Nanobody changes against a stress-response A/B barrel domain protein

The target is a stress-response A/B barrel domain-containing protein from an unclassified member of the Acidobacteriota; the sequence may be one domain of it.

Target sequence: MIRHIVLFNLKPDLEAADRDWLFGQIQGLGKIASARRLAINRLLDPREGWYKERISAEYGWALTMEFDDEDGLYAYQKDPQHVTVAAEIRKRVTNIKVVDFVNVTTFAG

Starting nanobody, numbered sequentially along the chain shown: QVQLQESGGGLEQPGGSLRLSCATSGVISGFLATGWYRQAPGKQRELVATFATDGSTYYADFVEGRFTISRDNAKNTVYLQMNGLRPEDTAVYYCHAVYDSGRDYLGDDYWGQGTQVTVSS

Structure prediction before any mutation:
Amino acid sequence: MIRHIVLFNLKPDLEAADRDWLFGQIQGLGKIASARRLAINRLLDPREGWYKERISAEYGWALTMEFDDEDGLYAYQKDPQHVTVAAEIRKRVTNIKVVDFVNVTTFAG
Amino acid sequence: QVQLQESGGGLEQPGGSLRLSCATSGVISGFLATGWYRQAPGKQRELVATFATDGSTYYADFVEGRFTISRDNAKNTVYLQMNGLRPEDTAVYYCHAVYDSGRDYLGDDYWGQGTQVTVSS
Repeated sequence: MIRHIVLFNLKPDLEAADRDWLFGQIQGLGKIASARRLAINRLLDPREGWYKERISAEYGWALTMEFDDEDGLYAYQKDPQHVTVAAEIRKRVTNIKVVDFVNVTTFAG
Repeated sequence: QVQLQESGGGLEQPGGSLRLSCATSGVISGFLATGWYRQAPGKQRELVATFATDGSTYYADFVEGRFTISRDNAKNTVYLQMNGLRPEDTAVYYCHAVYDSGRDYLGDDYWGQGTQVTVSS
């Protein structure tokens, strides 16, 4: 299992309606067969100051999803819906970083 | 500079057909994706259909098999064949393309000015 994480910051002048539109487009990517558990995540503002000083606040948002394997990841990247939505994302962010993790172990919780 | 010009919109009856065309100033094989969005009055713009360089296609669920996207590489033109038109298809239809910037499936996008499709009730 591959965990795909897209960290990003929205442009500061982005209107709420345009952000909501973009997030609707991103939500539609969840219909791509290989992409599982697609989520848009907002950066936590920790209530504990000691914890806030310990963590990074470089990115305000994260897009997260899972793939069974690299074949699924590359099928997603090449999917025409993803190519289209990715261009709209890139127009609306100041910075973006993509990280892919291969799952080693999942502990029961 | 990539330029997109739509044509083929107009007024049609329910159940009728229209064919939208999008002429591009760039070589169509250089696009990562080319397709159509629509925007009805008071609604957000929504993706209708798109065509990737490898020939794969995407259609939104509301299309329900009624529309077909295609391309003519010799004319650098993408088409949307719209059959079984319904009043809810009334919208401005925008051509949209993602041009290959050499960034491996990350490209710059371009929009046409739009063509009006109106389906009478």

Every structure and every binding effect described here is computed from structure-based predictions; none has been measured.

Round 1 makes the change p.Tyr58Ser in the binder's CDR2. In the starting design, Tyr58 rests against the target's Gln81. The p.Tyr58Ser change is likely, relative to the starting design, strongly detrimental to binding the target. The starting design remains the current lead. The model no longer places Ser58 with any confidence. Serine is much smaller than tyrosine and has no ring, so the likely reason is lost contact surface.

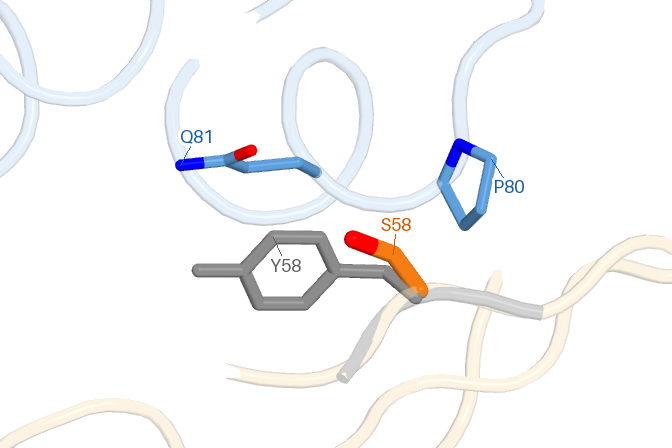
Close-up of p.Tyr58Ser near the target's Pro80 and Gln81, with the old side chain in gray, the new one in orange and the target's residues in blue. Dashes in these pictures mark polar contacts in a single prediction; the discussion ignores those that don't recur across predictions.

Round 2 makes the change p.Leu32Lys in CDR1. Leu32 lies against the target's Val83. Owing to p.Leu32Lys, the complex is predicted to stay about as strong as before, and the current lead is kept without the change. Lys32 still touches Val83. Nearby, the binder's Leu47 gains contact with the target's Thr84, Thr50 gains a hydrogen bond to Thr84, and Ser56 reaches Pro80. Lysine's long carbon chain can probably stand in for leucine here, though the extra contacts bring no clear predicted gain.

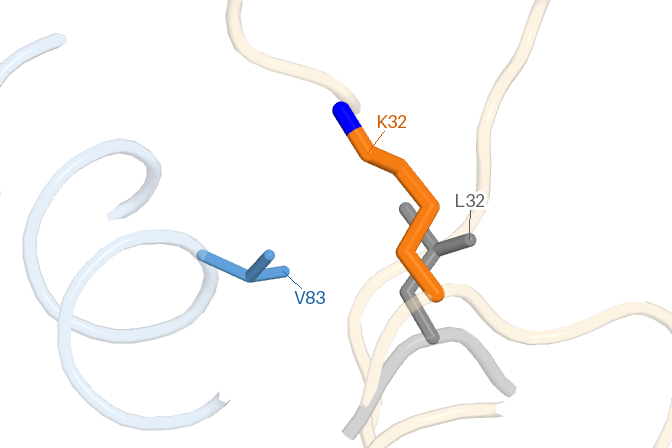
Close-up of p.Leu32Lys beside the target's Val83.

Round 3 makes the change p.Gly107Pro in CDR3. Gly107 has no side chain, but its backbone hydrogen-bonds to the target's Arg90. In silico, the p.Gly107Pro variant's affinity improves over that of the current lead, so proline is carried forward. Pro107 now lies against the target's Ala86 and Ala87. Around it, Leu47 gains Thr84, Tyr105 gains Val98 and Leu106 gains Ile89, while His96 loses its hydrogen bond to Glu88 and Asp109 loses its packing on Lys91. A plausible reason is that proline offers the two alanines a nonpolar surface that glycine lacks.

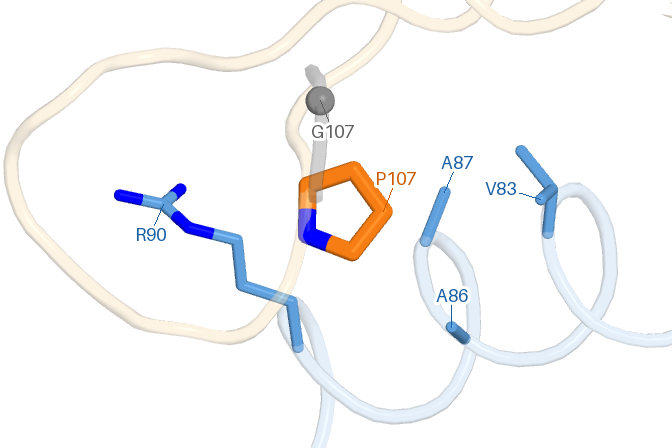
Close-up of p.Gly107Pro near the target's Val83, Ala86, Ala87 and Arg90.

Round 4 makes two changes at once, p.Tyr58Ala/p.Tyr105Lys, in CDR2 and CDR3. In the current lead, Tyr58 touches the target's Pro80 and Gln81, and Tyr105 touches Val98. p.Tyr58Ala/p.Tyr105Lys in the binder: likely a far poorer binder than the current lead, which stays unchanged. Neither new residue is placed reliably. Both changes remove an aromatic ring, which may be the trouble, but the pair cannot show how the predicted loss divides between them.

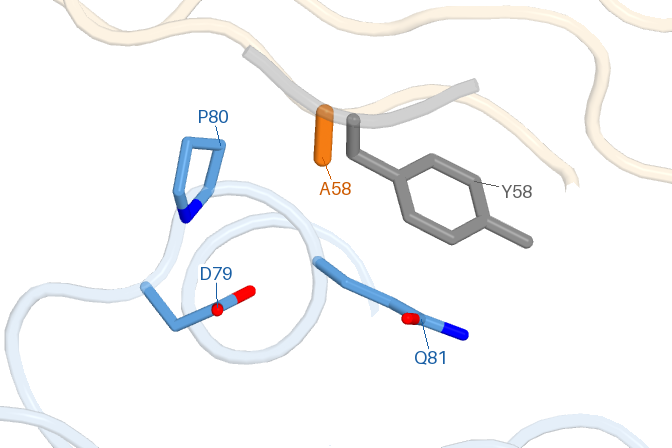
Close-up of p.Tyr58Ala near the target's Asp79, Pro80 and Gln81.

Round 5 makes the change p.Tyr105Phe in CDR3. Tyr105 lies against the target's Val98. The p.Tyr105Phe change is likely, relative to the current lead, detrimental to binding the target, and tyrosine is kept. Phe105 touches Ile96 instead of Val98, and His96 regains its hydrogen bond to Glu88. The contacts alone do not account for the decline. Phenylalanine keeps the ring but lacks tyrosine's hydroxyl, so the lost polar group may matter.

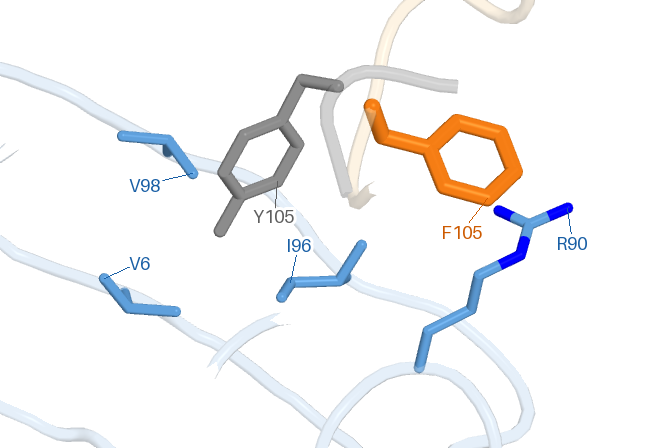
Close-up of p.Tyr105Phe near the target's Val6, Arg90, Ile96 and Val98.

Round 6 makes the change p.Thr50Tyr in CDR2. Thr50 is a small residue set against the target's Pro80. Owing to p.Thr50Tyr, the complex is predicted to weaken, and threonine stays in the current lead. Tyr50 leaves Pro80 for Thr84, where the binder's Tyr37 and Leu47 both lose their contacts. There are gains too: Val98 touches Thr84, Asp104 touches Arg90, the backbone of Leu106 hydrogen-bonds to Arg90, and Arg103 no longer sits near the like-charged Arg90. The larger side chain probably crowds its neighbors, at a predicted cost greater than these gains.

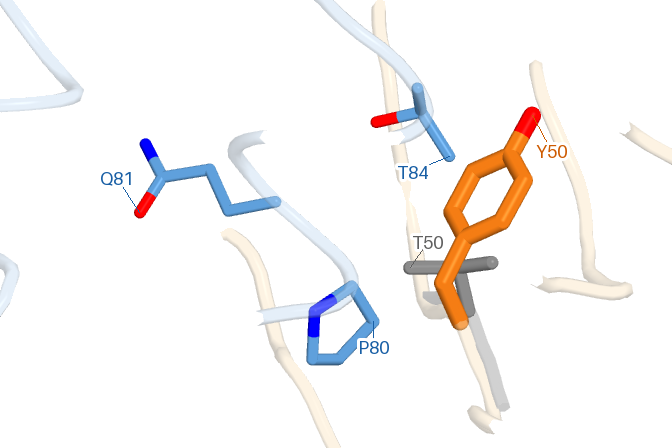
Close-up of p.Thr50Tyr near the target's Pro80, Gln81 and Thr84.

Round 7 makes two changes in CDR3, p.Val98Leu/p.Leu106Phe. Val98 fits against the target's Val83 and Ala87, while Leu106 touches Ile89, Arg90 and Ile96. In silico, the p.Val98Leu/p.Leu106Phe variant's affinity declines sharply relative to the current lead, which is kept. The model settles on no reliable position for either new side chain. Both are nonpolar like the originals but larger, so a poorer fit is the likelier explanation, with the share of each change unknown at this point.

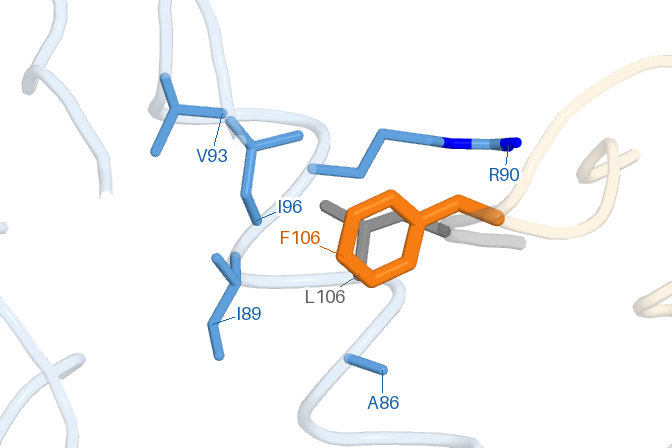
Close-up of p.Leu106Phe near the target's Ala86, Ile89, Arg90, Val93 and Ile96.

Round 8 makes the change p.Thr50Phe in CDR2, where Thr50 touches the target's Pro80. p.Thr50Phe in the binder: likely a far poorer binder than the current lead, so threonine is retained. No trustworthy contacts can be read for Phe50. Like tyrosine at this position, phenylalanine is much bulkier than threonine, and crowding is again the probable reason. Phenylalanine also has no hydroxyl, which may help explain why its predicted loss is the larger of the two.

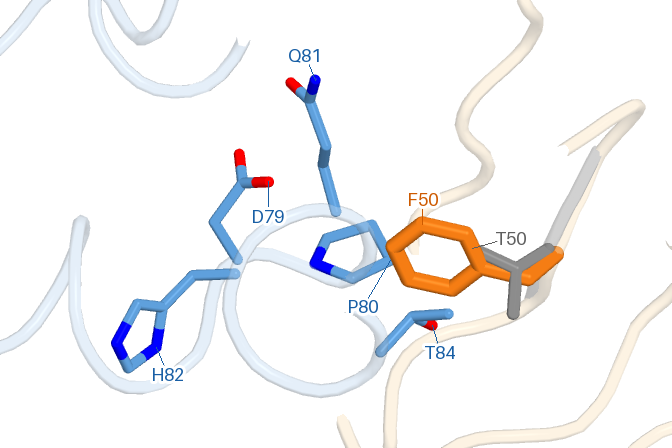
Close-up of p.Thr50Phe, laid onto the earlier design's pose, near the target's Asp79, Pro80, Gln81, His82 and Thr84.

Round 9 makes the change p.Asp109Tyr near the end of CDR3. Asp109 forms a salt bridge with the target's Lys91 and touches Ala87, although it also sits close to Glu88, which carries the same negative charge. The p.Asp109Tyr change is likely, relative to the current lead, strongly detrimental to binding the target. Aspartate is kept. Tyr109 has no dependable placement. Tyrosine is larger and cannot supply the negative charge that pairs with Lys91, so either difference could contribute.

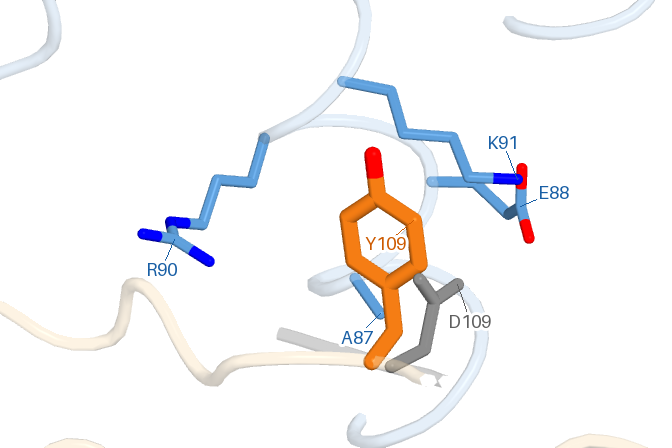
Close-up of p.Asp109Tyr near the target's Ala87, Glu88, Arg90 and Lys91.

Round 10 makes two changes, p.Val98Asn/p.Leu106Gly, in CDR3. As before, Val98 meets the target's Val83 and Ala87, and Leu106 meets Ile89, Arg90 and Ile96. Owing to p.Val98Asn/p.Leu106Gly, the complex is predicted to weaken greatly, and the current lead is unchanged. Neither replacement is positioned with confidence. Asparagine is polar and glycine has no side chain, so the pair probably gives up nonpolar contact, but the two effects cannot be separated.

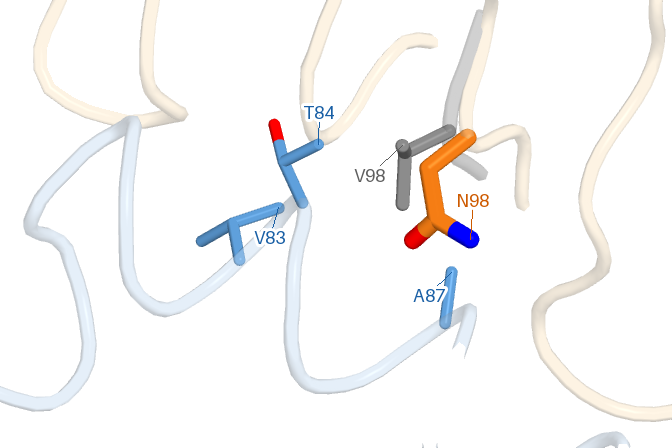
Close-up of p.Val98Asn, laid onto the earlier design's pose, near the target's Val83, Thr84 and Ala87.

Round 11 makes the change p.Asp109Glu. The original Asp109 pairs with the target's Lys91, touches Ala87 and lies near the like-charged Glu88. In silico, the p.Asp109Glu variant's affinity declines sharply relative to the current lead, and aspartate stays. The placement of Glu109 is too uncertain to interpret. Glutamate keeps the negative charge but is one carbon longer, which suggests that charge alone does not suffice and that side-chain length matters too.

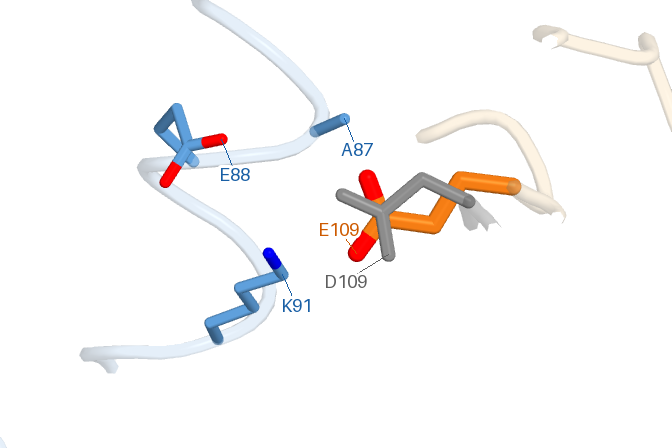
Close-up of p.Asp109Glu near the target's Ala87, Glu88 and Lys91.

Round 12 makes the change p.Leu106Phe on its own. Leu106 touches the target's Ile89, Arg90 and Ile96. p.Leu106Phe in the binder: likely a poorer binder than the current lead, so leucine is kept. Phe106 still meets Arg90 and Ile96 but loses Ile89. The flat, larger ring probably fits this nonpolar patch less well. The predicted loss is smaller than when p.Val98Leu came along with it, which hints that the change at position 98 adds a cost of its own, at least in that combination.

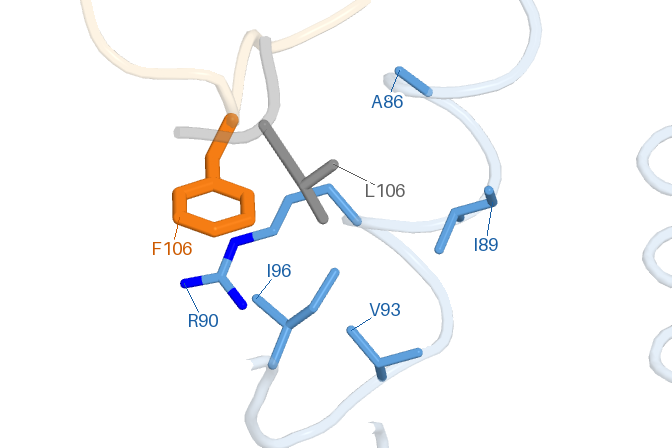
Close-up of p.Leu106Phe as a single change near the target's Ala86, Ile89, Arg90, Val93 and Ile96.

Round 13 makes the change p.Ala33Leu in CDR1. Ala33 is a small residue touching the target's Val83. The p.Ala33Leu change is likely, relative to the current lead, strongly detrimental to binding the target. Alanine remains. The model gives no firm position for Leu33. Leucine is also nonpolar but considerably larger, so lack of room is the likely problem.

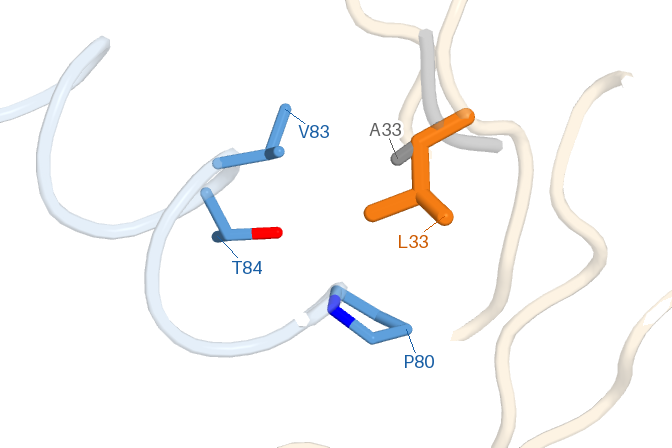
Close-up of p.Ala33Leu near the target's Pro80, Val83 and Thr84.

Round 14 makes the change p.Phe31Leu in CDR1. Phe31 has no lasting contact with the target. Owing to p.Phe31Leu, the complex is predicted to strengthen, and leucine is carried forward into the current lead. Leu31 makes no lasting contact either. Elsewhere, Ala33 loses its touch on the target's Val83, and Arg103 no longer lies close to the like-charged Arg90. Less repulsion there may help, but the contacts do not really explain the predicted gain.

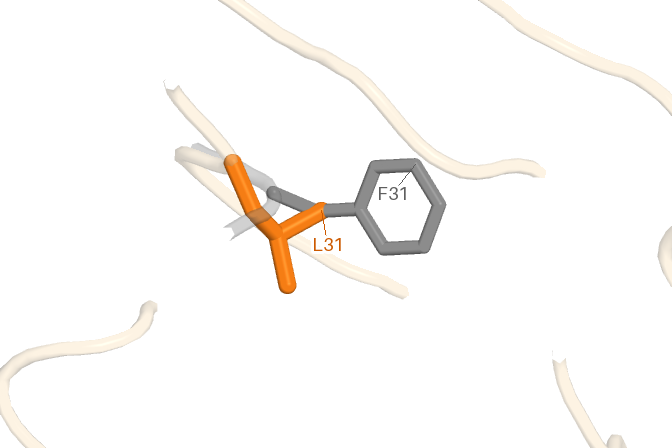
Close-up of p.Phe31Leu, with no target residue close enough to be drawn.

Round 15 makes two changes, p.Ser56Pro/p.Leu106Arg, in CDR2 and CDR3. Ser56 touches the target's Pro80, and Leu106 touches Ile89, Arg90 and Ile96. In silico, the p.Ser56Pro/p.Leu106Arg variant's affinity declines sharply relative to the current lead, which stands. Neither new residue can be placed confidently. Arginine would bring a positive charge to a nonpolar patch beside the target's own Arg90, a likely source of trouble, but the part played by proline is unknown.

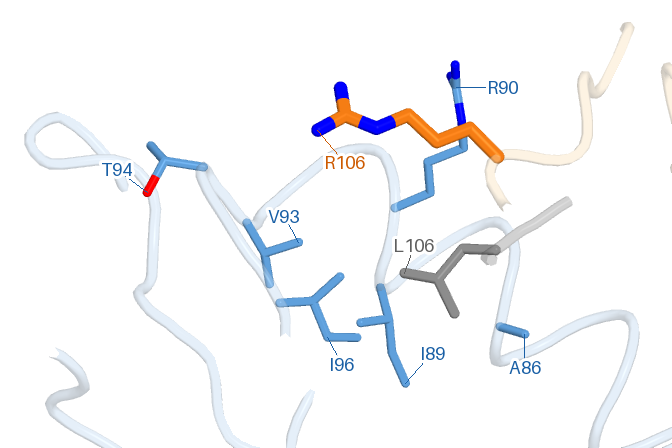
Close-up of p.Leu106Arg, laid onto the earlier design's pose, near the target's Ala86, Ile89, Arg90, Val93, Thr94 and Ile96.

Round 16 makes two changes, p.Asp104Glu/p.Asp108Tyr, in CDR3. Both aspartates form salt bridges with the target's Arg90, and Asp108 also packs against it. p.Asp104Glu/p.Asp108Tyr in the binder: likely a better binder than the current lead, so both changes are carried forward. Glu104 keeps the salt bridge, while Tyr108 replaces the other with a hydrogen bond and still packs on Arg90. Tyr105 gains a hydrogen bond to His4 and contact with Gln77, and Asp109 packs on Lys91. One retained acid beside a tyrosine may suit Arg90 well, but the predicted gain belongs to the pair, not to either change.

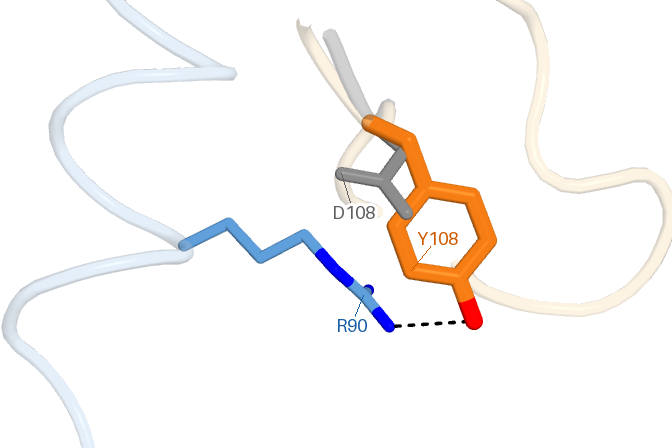
Close-up of p.Asp108Tyr beside the target's Arg90.

Round 17 makes the change p.Tyr58Leu in CDR2. Tyr58 lies against the target's Pro80 and Gln81. The p.Tyr58Leu change is likely, relative to the current lead, detrimental to binding the target, and tyrosine stays. Leu58 touches the same two residues, yet the binder's Tyr37 loses Trp21 and Thr84, and Gln44 loses Trp21. Leucine supplies nonpolar bulk but no aromatic ring or hydroxyl, so it probably supports the surrounding interface less well.

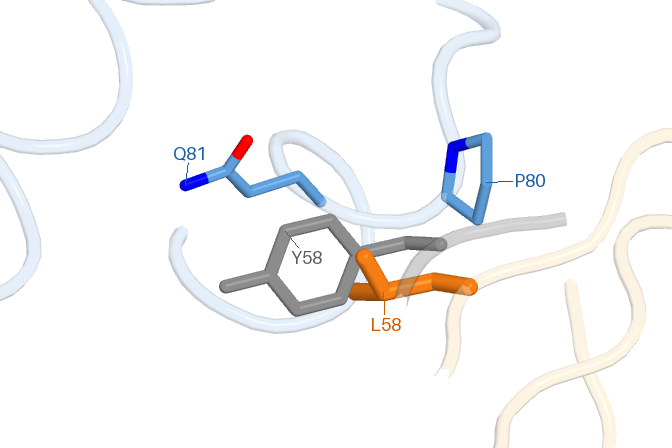
Close-up of p.Tyr58Leu near the target's Pro80 and Gln81.

Round 18 makes two changes, p.Ser56Val/p.Tyr105Gln. Ser56 touches the target's Pro80. Tyr105 hydrogen-bonds to His4 and Gln77 and packs on Gln77 and Val98. Owing to p.Ser56Val/p.Tyr105Gln, the complex is predicted to weaken greatly, and the current lead is kept. Val56 still meets Pro80, but Gln105 holds no lasting contact, and Leu106 loses Ala86. Glutamine is polar yet has no ring, so the missing tyrosine contacts are a likely contributor, though the pair does not isolate them.

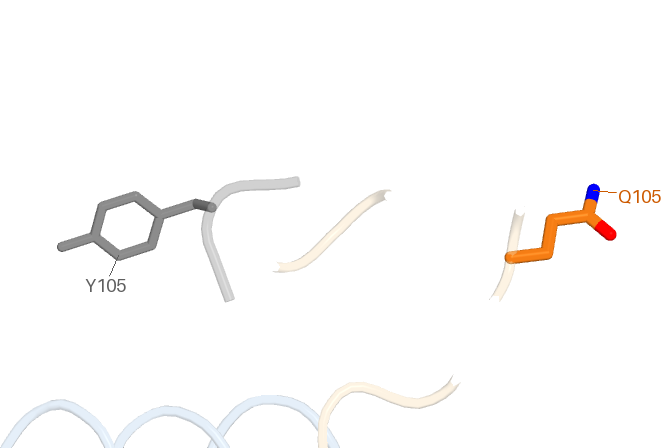
Close-up of p.Tyr105Gln, with the old binder laid onto the new pose and no target residue close enough to be drawn.

Round 19 makes the change p.Tyr58Asn in CDR2. Tyr58 packs on the target's Pro80 and Gln81. In silico, the p.Tyr58Asn variant's affinity declines sharply relative to the current lead, which keeps its tyrosine. Asn58 holds no lasting contact. Ala33 gains Pro80, but Tyr37 loses Trp21 and Thr84, and Gln44 loses Trp21. Asparagine is smaller and has no ring, so it probably cannot replace tyrosine's broad contact surface.

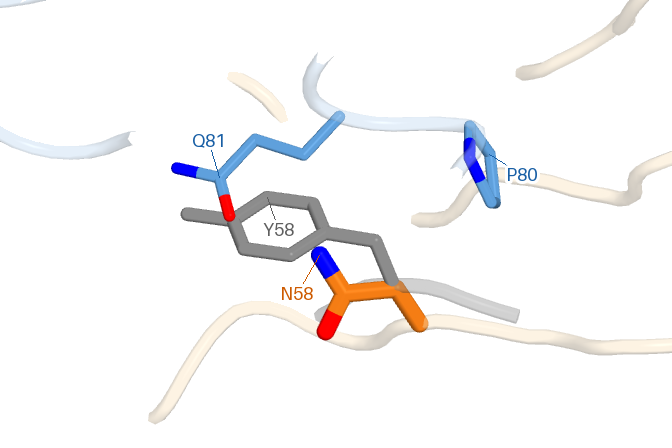
Close-up of p.Tyr58Asn near the target's Pro80 and Gln81.

The best design overall is the lead set in round 16, which carries p.Phe31Leu/p.Asp104Glu/p.Gly107Pro/p.Asp108Tyr relative to the start. It is predicted to bind far better than the starting nanobody, although its modelled interface is only moderately confident.

Best design: QVQLQESGGGLEQPGGSLRLSCATSGVISGLLATGWYRQAPGKQRELVATFATDGSTYYADFVEGRFTISRDNAKNTVYLQMNGLRPEDTAVYYCHAVYDSGREYLPYDYWGQGTQVTVSS

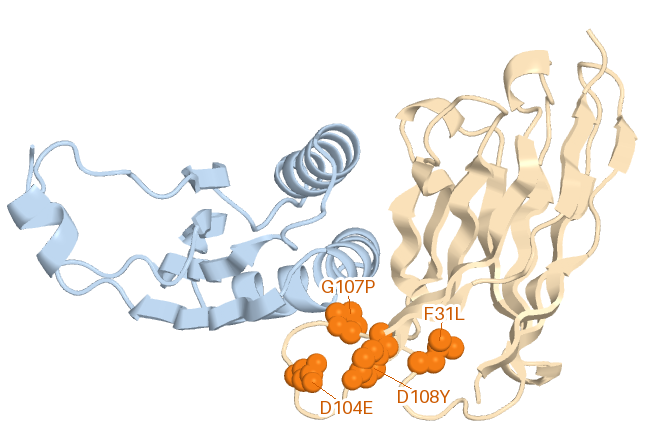
The whole final complex, with the target in pale blue, the binder in pale orange and the side chains that differ from the start as orange spheres.

Taken together, the predictions favor a binder that keeps a tyrosine at position 58, against the target's Pro80 and Gln81. Serine, asparagine and leucine all do worse there, leucine least badly, and alanine fails in a pair. Position 50, beside Pro80, favors a small threonine over a bulky aromatic, and position 33 favors alanine over leucine. Position 32 is more forgiving, since leucine and lysine come out about equal.

In CDR3, the nonpolar patch around the target's Ile89 and Ile96 favors leucine at 106. Phenylalanine is worse alone, while glycine and arginine appear only in failing pairs. Valine at 98 suits Val83 and Ala87, but its replacements were tried only alongside other changes. Tyrosine at 105 is favored over phenylalanine, with weaker evidence against lysine and glutamine. Proline at 107 is favored over glycine, next to Ala86 and Ala87.

Charge needs equal care. Aspartate at 109 pairs with Lys91, and neither tyrosine nor the longer glutamate replaces it. Around Arg90, the predictions favor glutamate at 104 together with tyrosine at 108, as a pair. Leucine at 31 is also favored, for reasons the contacts leave open. What to avoid, on this evidence, is extra bulk at 33 and 50, loss of the ring at 58, and a changed acid at 109; adding positive charge near Arg90 also looks unwise, though that rests on a paired change.